Scientist: The surface this nanobody covers takes in a strand, the loop leading into it and the end of a nearby helix. The target is a MoaD/ThiS family protein from the Asgard group.

Target sequence: MKVTFSFKGSIFGQKEDLEFNFKEQTTVLEAFRLLIQEIPSLKPLIFEGENSLRSDILVMVNQTDVIAMGLLDSPLKEGQEITVLPLAHGGG

Starting nanobody sequence: QVQLQESGGGLVMTGGSLRLSCAVSGRTFNLYFMAWFRQAPGKEREFVSGMKLSDGRTYSADSVKDRFTISRDKTKNTVYLQMNSLKPEDTAVYYCAAAIYFRKRGYDLPEHYRYWGQGTQVTVSS

Modelled complex:
């Protein structure tokens, strides 16, 4: 199952998209766990606990904010893009 | 846990051929891209050829593009580098590398690969 991570913001240190092949039924949260196992520098930028993502980032899957909607345990689908960006607060 | 073991290196005459093998074991389901790198004495490790495992698309350094071919045998869980028309400047330690993701522009950089074999020596004599 092909899934792409897209990072919007220099803070993440990723200059290009990352394509992954995940098992069927892999959830959004499981995908992030695999990501930080392979790129540990992302862990403090994305996670604030073992099973929680930081509240100061936006994670979009299929135009849905999966953190705000409580959808981290939702399975991913073939060809989806996970977009990660920092939340903007009043100007920048 | 992914483990890579290269084999097939050795001494060969200029103009000769070798086929390198990279046996892959462990949790291989998530592997997405595999590549060959090489390192000659006194030089940095450089990209040779790579393959996206999902669709078989290959990438090769210009210096070897017409002479080296990367391929895969899914049934043996093995990746090969067929090296033809070998030259003395191909003398190096050849490394197999693997990643669970693909970078469109960064696939030729060693720091983007988490899993490495121990290397196999290729020596091309004149």
């Amino acid at each position: 199952m092909k899934v792409t991570f897209s990072f919007k913001g220099s803070i993440f240190g990723q200059k290009e998209d990352l394509e992954f092949n995940f098992k069927e039924q892999t959830t959004v949260l499981e995908a992030f766990r695999l990501l930080i196992q392979e790129i540990p520098s992302l862990k403090p930028l994305i996670f604030e606990g073992e099973n929680s993502l930081r509240s100061d980032i936006l994670v979009m899957v299929n135009q849905t904010d999966v953190i705000a909607m409580g959808l981290l345990d939702s399975p991913l689908k073939e060809g989806q893009e996970i977009t990660v960006l920092p939340l903007a607060h009043g100007g920048g | 846990q992914v483990q890579l073991q290269e084999s097939g290196g050795g001494l060969v005459m200029t103009g000769g051929s070798l086929r390198l093998s990279c046996a892959v074991s462990g949790r291989t389901f998530n592997l997405y891209f595999m590549a060959w790198f090489r390192q000659a004495p006194g030089k940095e490790r450089e990209f040779v050829s790579g393959m996206k495992l999902s669709d078989g698309r290959t990438y090769s350094a210009d210096s070897v593009k017409d002479r080296f071919t990367i391929s895969r045998d899914k049934t043996k869980n093995t990746v090969y580098l067929q090296m033809n028309s070998l030259k003395p400047e191909d003398t190096a330690v050849y490394y197999c590398a693997a990643a669970i993701y693909f970078r469109k522009r960064g696939y030729d950089l060693p720091e983007h690969y988490r899993y490495w074999g121990q290397g196999t020596q290729v020596t091309v004599s004149s």

Colleague: That surface mixes acidic residues, E16, E19 and E38, with hydrophobic ones, L18, F20 and I39. Numbering runs sequentially along each chain, without an antibody scheme, and every mutation is in the binder. All structures and outcomes here are computed, so they are presumably fair guesses, but none is a measurement.

Scientist: Is there any binding benefit from N to T at position 30 with Y to Q at position 115?

Colleague: No predicted benefit or harm, so the starting design remains the parent. In CDR1, N30 hydrogen-bonds to the backbone of target N21, a residue threonine only grazes. In CDR3, glutamine gives up the tyrosine's hydrogen bond and packing with target E38. Both contacts seem dispensable here.

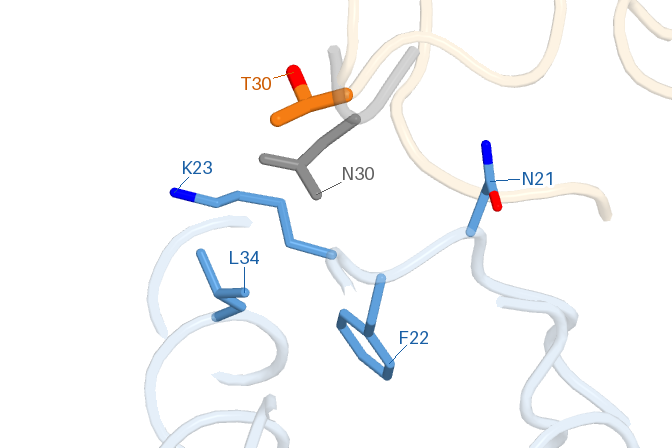
N to T at position 30 near target N21 and K23, with the old side chain gray, the new one orange and target residues blue. These views use one predicted model apiece and draw its polar contacts as dashes; the text follows the consensus of the predictions, so the two can differ.

Scientist: Is binding enhanced by Y to A at position 32 with K to R at position 52?

Colleague: Yes, greatly enhanced in the prediction, and this mutant becomes the parent. Y32 in CDR1 lies across target E19, F20 and N21, which alanine largely leaves free. Arginine in CDR2 keeps the salt bridge to E19, despite nearby target K2. New hydrogen bonds join binder L31's backbone to N21 and binder S54 to E19. Removing the ring may let the loops settle against the strand, though neither mutation is isolated.

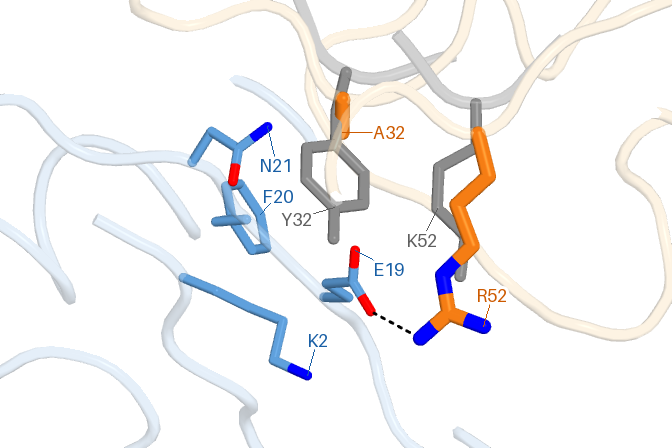
Y to A at position 32 and K to R at position 52, with target K2, E19, F20 and N21.

Scientist: What's the likely effect of Y to W at position 101 with F to Y at position 102?

Colleague: Likely no real change in binding, and the parent stays. Tryptophan covers the same target patch as tyrosine: L18, F20, E38 and I39. Position 102 keeps its backbone hydrogen bond and packing with target E19. These CDR3 sites appear to accept other aromatic rings.

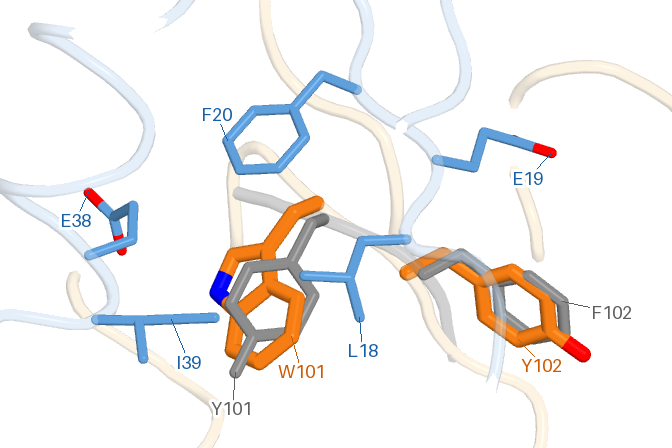
Y to W at position 101 and F to Y at position 102, with target L18, E19, F20, E38 and I39.

Scientist: Which way, if any, would F to I at position 29 with I to L at position 100 move binding?

Colleague: It is predicted to stay put, so neither is kept. F29 rests on target K23, which isoleucine hardly reaches. Leucine at 100, in CDR3, holds on to target E38 but loses F20. These modest packing losses seem affordable.

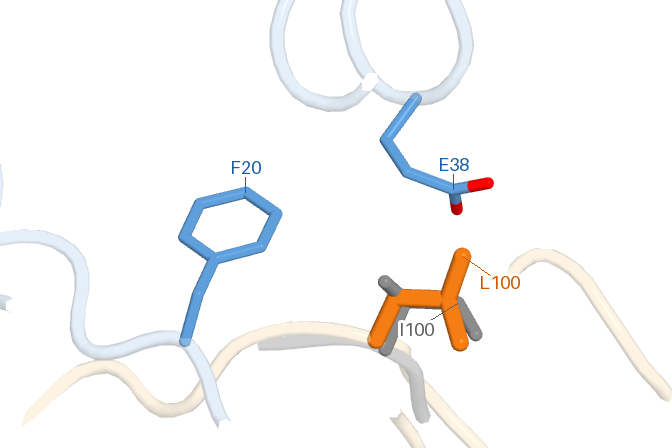
I to L at position 100, with target F20 and E38.

Scientist: Rate L to V at position 31 with A to V at position 32: helps, hurts or neutral?

Colleague: Neutral in the prediction, and the parent stands. Position 31 loses its backbone hydrogen bond to target N21, while binder F29 gains one. V32 now meets target F20 and N21, but binder I100 loses F20. Gains and losses may cancel.

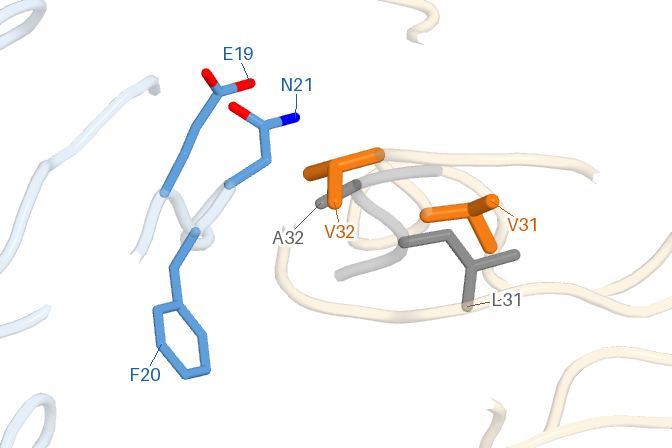
A to V at position 32 and L to V at position 31, with target E19, F20 and N21.

Scientist: Any benefit from F to V at position 29 with F to P at position 102?

Colleague: None. The pair is a large predicted liability and is dropped. No reliable bound arrangement emerges. In the parent, F29 touches target K23 and F102 pairs backbone to backbone with target E19. Proline lacks an amide hydrogen and restricts the backbone, making it the likelier culprit.

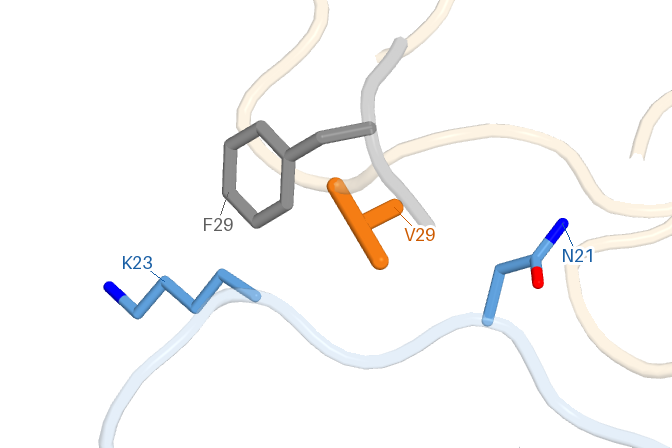
F to V at position 29 near target N21 and K23, with the mutant laid onto the parent's pose.

Scientist: Does Y to N at position 101 with F to N at position 102 enhance binding?

Colleague: No, predicted binding is greatly diminished, and the parent stays. The mutant cannot be placed on the target with confidence. Small polar amides replace the rings covering target L18, F20, I39 and the E19 and E38 side chains. Since swapping rings is tolerated, the lost hydrophobic surface probably matters.

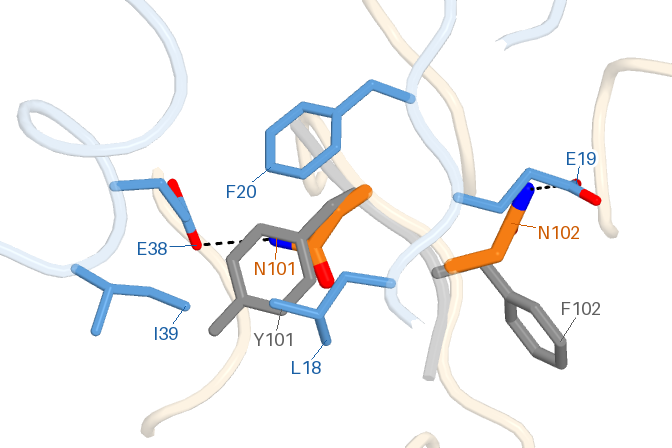
Y to N at position 101 and F to N at position 102, with target L18, E19, F20, E38 and I39.

Scientist: What's the likely effect of R to L at position 114?

Colleague: Likely a loss in binding, so arginine stays. This CDR3 residue lies against target E38 and forms a salt bridge with it, whereas leucine makes only glancing contact. CDR1 contacts also rearrange, but losing the charge pair is the simplest explanation.

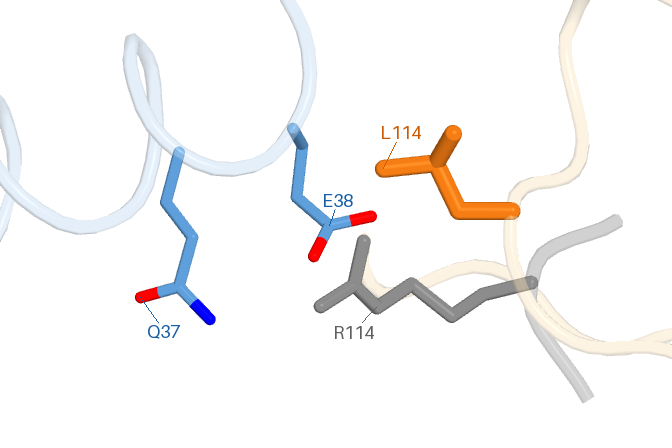
R to L at position 114, with target Q37 and E38.

Scientist: In what direction would A to S at position 32 with S to R at position 54 move binding?

Colleague: Sharply downward in the prediction, and both are discarded. S32 adds a hydrogen bond to the backbone of target N21, and R54 in CDR2 turns serine's hydrogen bond with target E19 into a salt bridge. But R54 also brings positive charge beside target K2, with binder R52 already nearby. Repulsion or crowding may outweigh the new bonds.

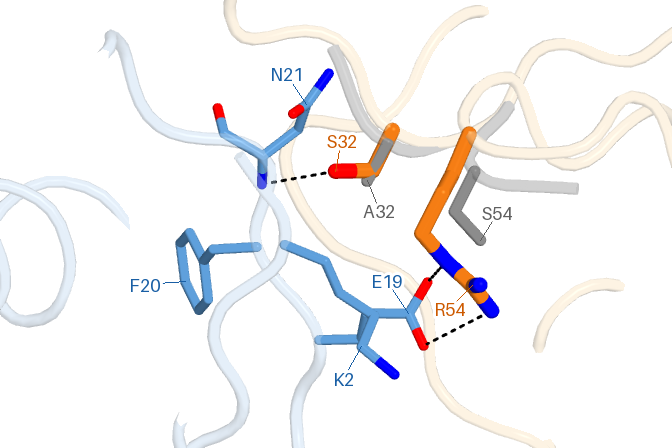
S to R at position 54 and A to S at position 32, with target K2, E19, F20 and N21.

Scientist: Does I to V at position 100 help, hurt or do neither?

Colleague: It helps predicted binding and gives the new parent. Valine touches target F20 and E38 just as isoleucine does, while binder R114 loses its packing against E38. The contacts don't explain the gain, though a smaller side chain may fit more easily.

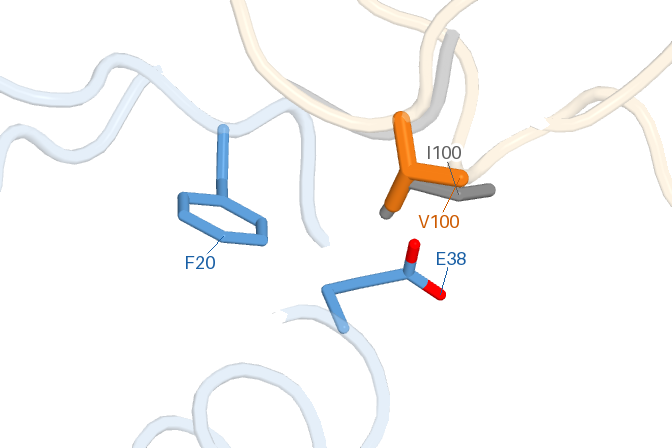
I to V at position 100, with target F20 and E38.

Scientist: Any benefit from R to N at position 105 with H to A at position 112?

Colleague: Yes, a predicted benefit, and both are carried forward. Asparagine keeps the backbone hydrogen bond to target E16 and adds one from its side chain. Position 112, also in CDR3, has no lasting target contact either way. The added bond is a plausible cause, but alanine could contribute through loop shape.

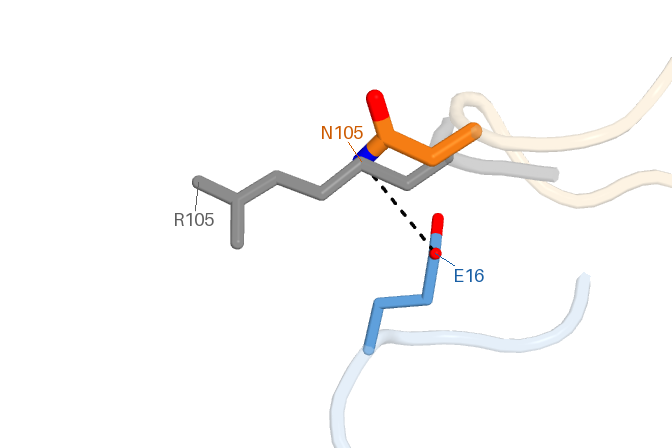
R to N at position 105, with target E16.

Scientist: Is binding enhanced by V to D at position 100 with N to R at position 105?

Colleague: No, it is expected to fall steeply, so the parent holds. The mutant has no dependable docking position. Arginine forgoes asparagine's side-chain bond to target E16, but earlier parents dock with it. Suspicion therefore falls on aspartate, which puts a negative charge where valine meets target F20, L34 and the acidic E38.

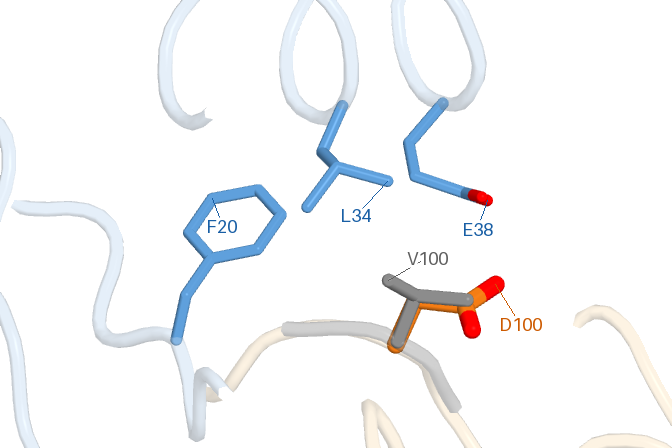
V to D at position 100, with target F20, L34 and E38.

Scientist: What's the likely effect of F to E at position 29 with Y to L at position 101?

Colleague: Likely a loss in binding, and neither is kept. In this parent F29 lies on target L34, while glutamate sits against K23 instead. Leucine at 101 retains target F20, E38 and I39 but misses L18, and binder V100 loses F20. Thinner hydrophobic coverage at either site could be responsible.

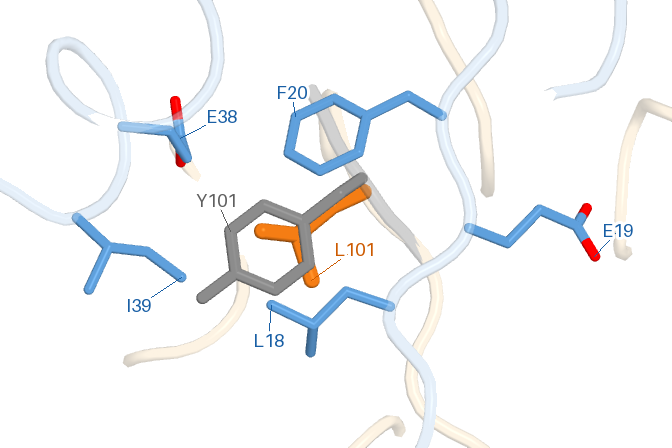
Y to L at position 101, with target L18, E19, F20, E38 and I39.

Scientist: Which way would R to A at position 27 with V to A at position 100 move binding?

Colleague: Upward, by prediction, making this the parent. Position 27 in CDR1 has no persistent target contact before or after. Alanine at 100 gives up target F20 and L34 but keeps E38, and binder Y115 regains its hydrogen bond and packing with E38. Less bulk may let CDR3 seat better, although position 27 could share the credit.

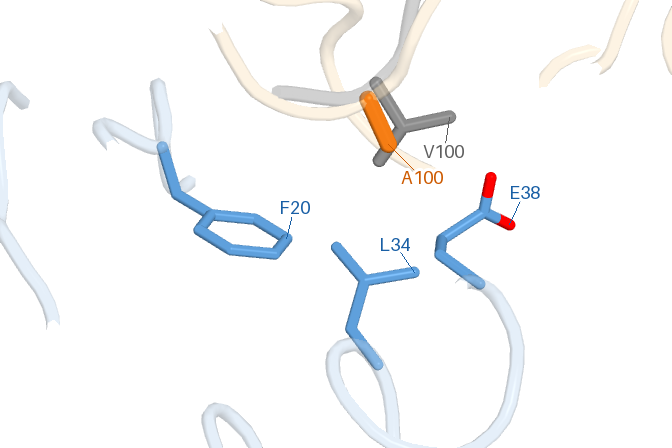
V to A at position 100, with target F20, L34 and E38.

Scientist: How would you rate F to L at position 29 with N to Y at position 30?

Colleague: The pair hurts predicted binding and is set aside. Leucine loses the ring's contact with target L34. Tyrosine leans on target K23 in place of asparagine's hydrogen bond to N21, and binder T28 loses its backbone bond to K23. CDR1 seems to sit less well as a whole.

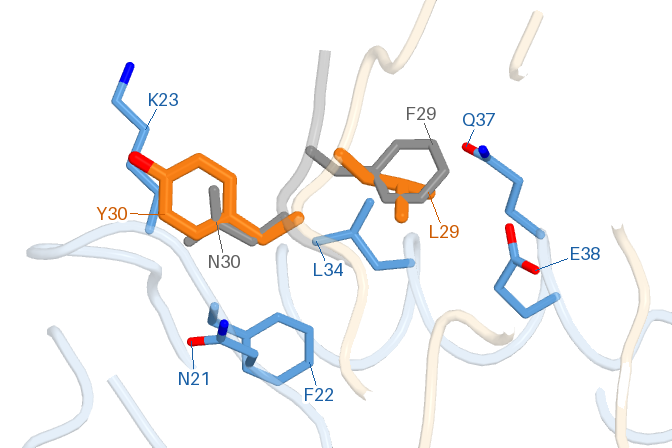
N to Y at position 30 and F to L at position 29, with target N21, K23 and L34.

Scientist: Any benefit from N to G at position 105 with Y to E at position 115?

Colleague: None. It's a predicted liability, so the parent stays. Glycine keeps the backbone bond to target E16 but may loosen the loop. Glutamate loses tyrosine's hold on target E38, and binder T28 and F29 lose their contacts too. Glutamine at 115 is tolerated in the starting design, so charge repulsion may add to the cost here.

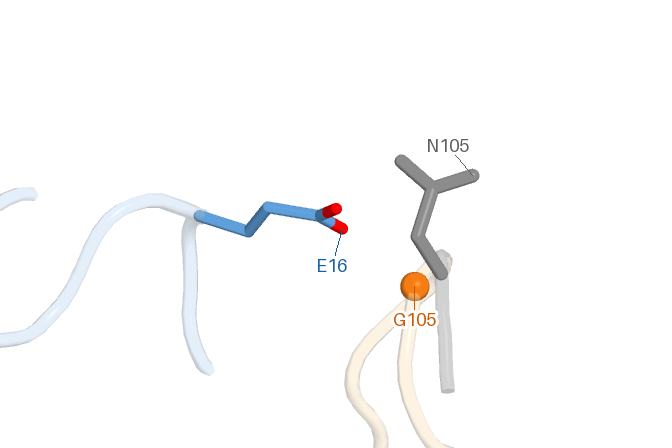
N to G at position 105, with target E16.

Scientist: Is binding enhanced by F to V at position 29 with L to A at position 31?

Colleague: No, diminished in the prediction, and both are dropped. Alanine preserves the backbone bond to target N21, but valine loses target L34. Binder T28, F102 and Y115 also shed contacts, despite gains elsewhere. Losing the ring may be the cause. This mutant does still dock, which supports blaming proline in the earlier valine pairing.

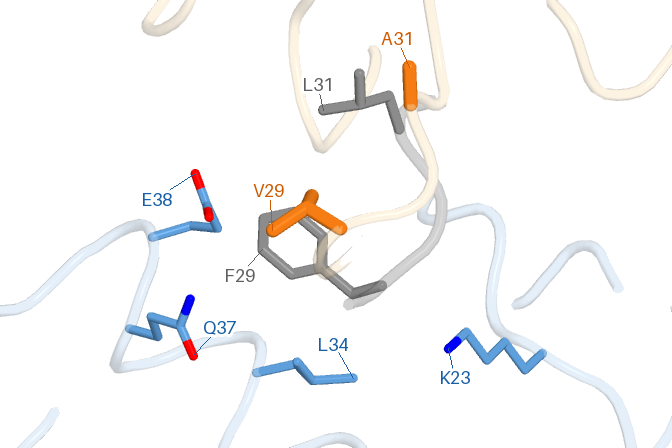
F to V at position 29 and L to A at position 31, with target K23, L34, Q37 and E38.

Scientist: What's the likely effect of R to D at position 103 with R to K at position 114?

Colleague: Likely a loss in binding, leaving the parent unchanged. R103 lies along target E16 and L18, while aspartate keeps only L18, and the backbone bonds from binder 104 and 105 to E16 disappear. Lysine actually engages target Q37 and E38 more than R114 now does. That suggests the aspartate is repelling E16.

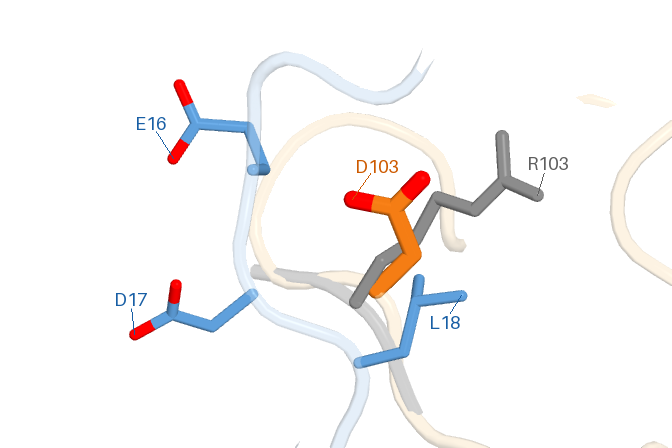
R to D at position 103, with target E16, D17 and L18.

Scientist: In what direction would N to K at position 30 with K to F at position 104 move binding?

Colleague: In neither, by prediction, so the parent remains. Lysine loses the hydrogen bond to target N21 but lies against N21 and K23. Position 104 bonds to target E16 through its backbone, which presumably explains why phenylalanine serves equally well.

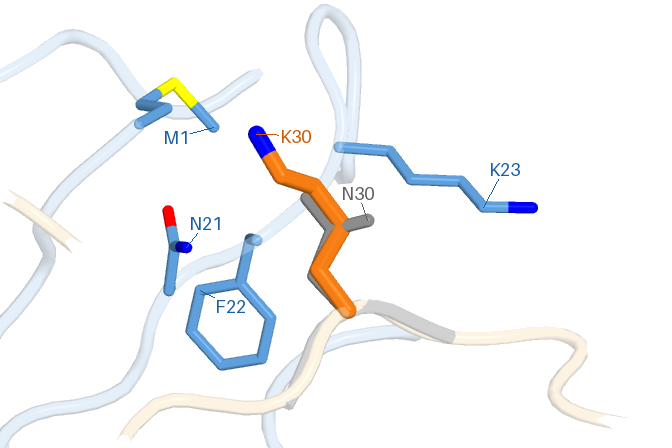
N to K at position 30, with target N21, F22 and K23.

Scientist: Which design is best overall, and what does this target want?

Colleague: The best is the current parent, predicted to bind far better than the start, with a confidently modelled interface. It carries alanine at 27, 32, 100 and 112, arginine at 52 and asparagine at 105.

Final sequence: QVQLQESGGGLVMTGGSLRLSCAVSGATFNLAFMAWFRQAPGKEREFVSGMRLSDGRTYSADSVKDRFTISRDKTKNTVYLQMNSLKPEDTAVYYCAAAAYFRKNGYDLPEAYRYWGQGTQVTVSS

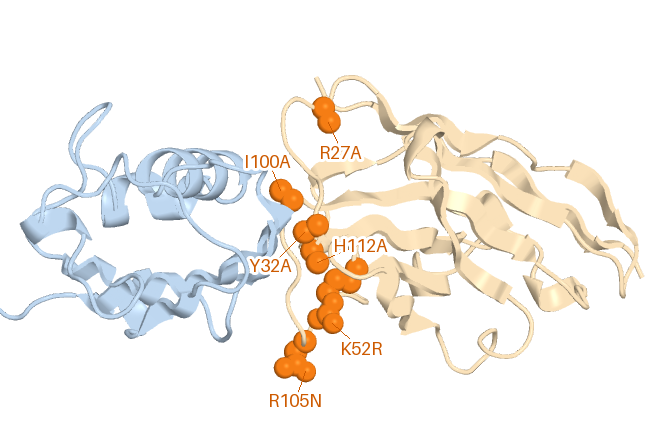
The whole final complex, with the target pale blue, the binder pale orange and side chains that differ from the start as orange spheres.

Colleague: The predictions favor aromatic rings at binder 101 and 102, covering the target's L18, F20 and I39 patch and pairing backbones with E19. They favor small nonpolar residues at 32 and 100, with R52 and S54 addressing target E19. Binder R103 and the backbones of 104 and 105 hold target E16, with asparagine favored at 105. F29 is worth keeping against target L34, as are R114 and Y115 near E38.

Most of this rests on paired mutations, so individual roles are inferred. The predictions argue against proline at 102, small polar replacements for both central rings, leucine at 114, a large positive residue at 54 beside target K2, and acidic residues at 100, 103 or 115, where they face the target's own glutamates.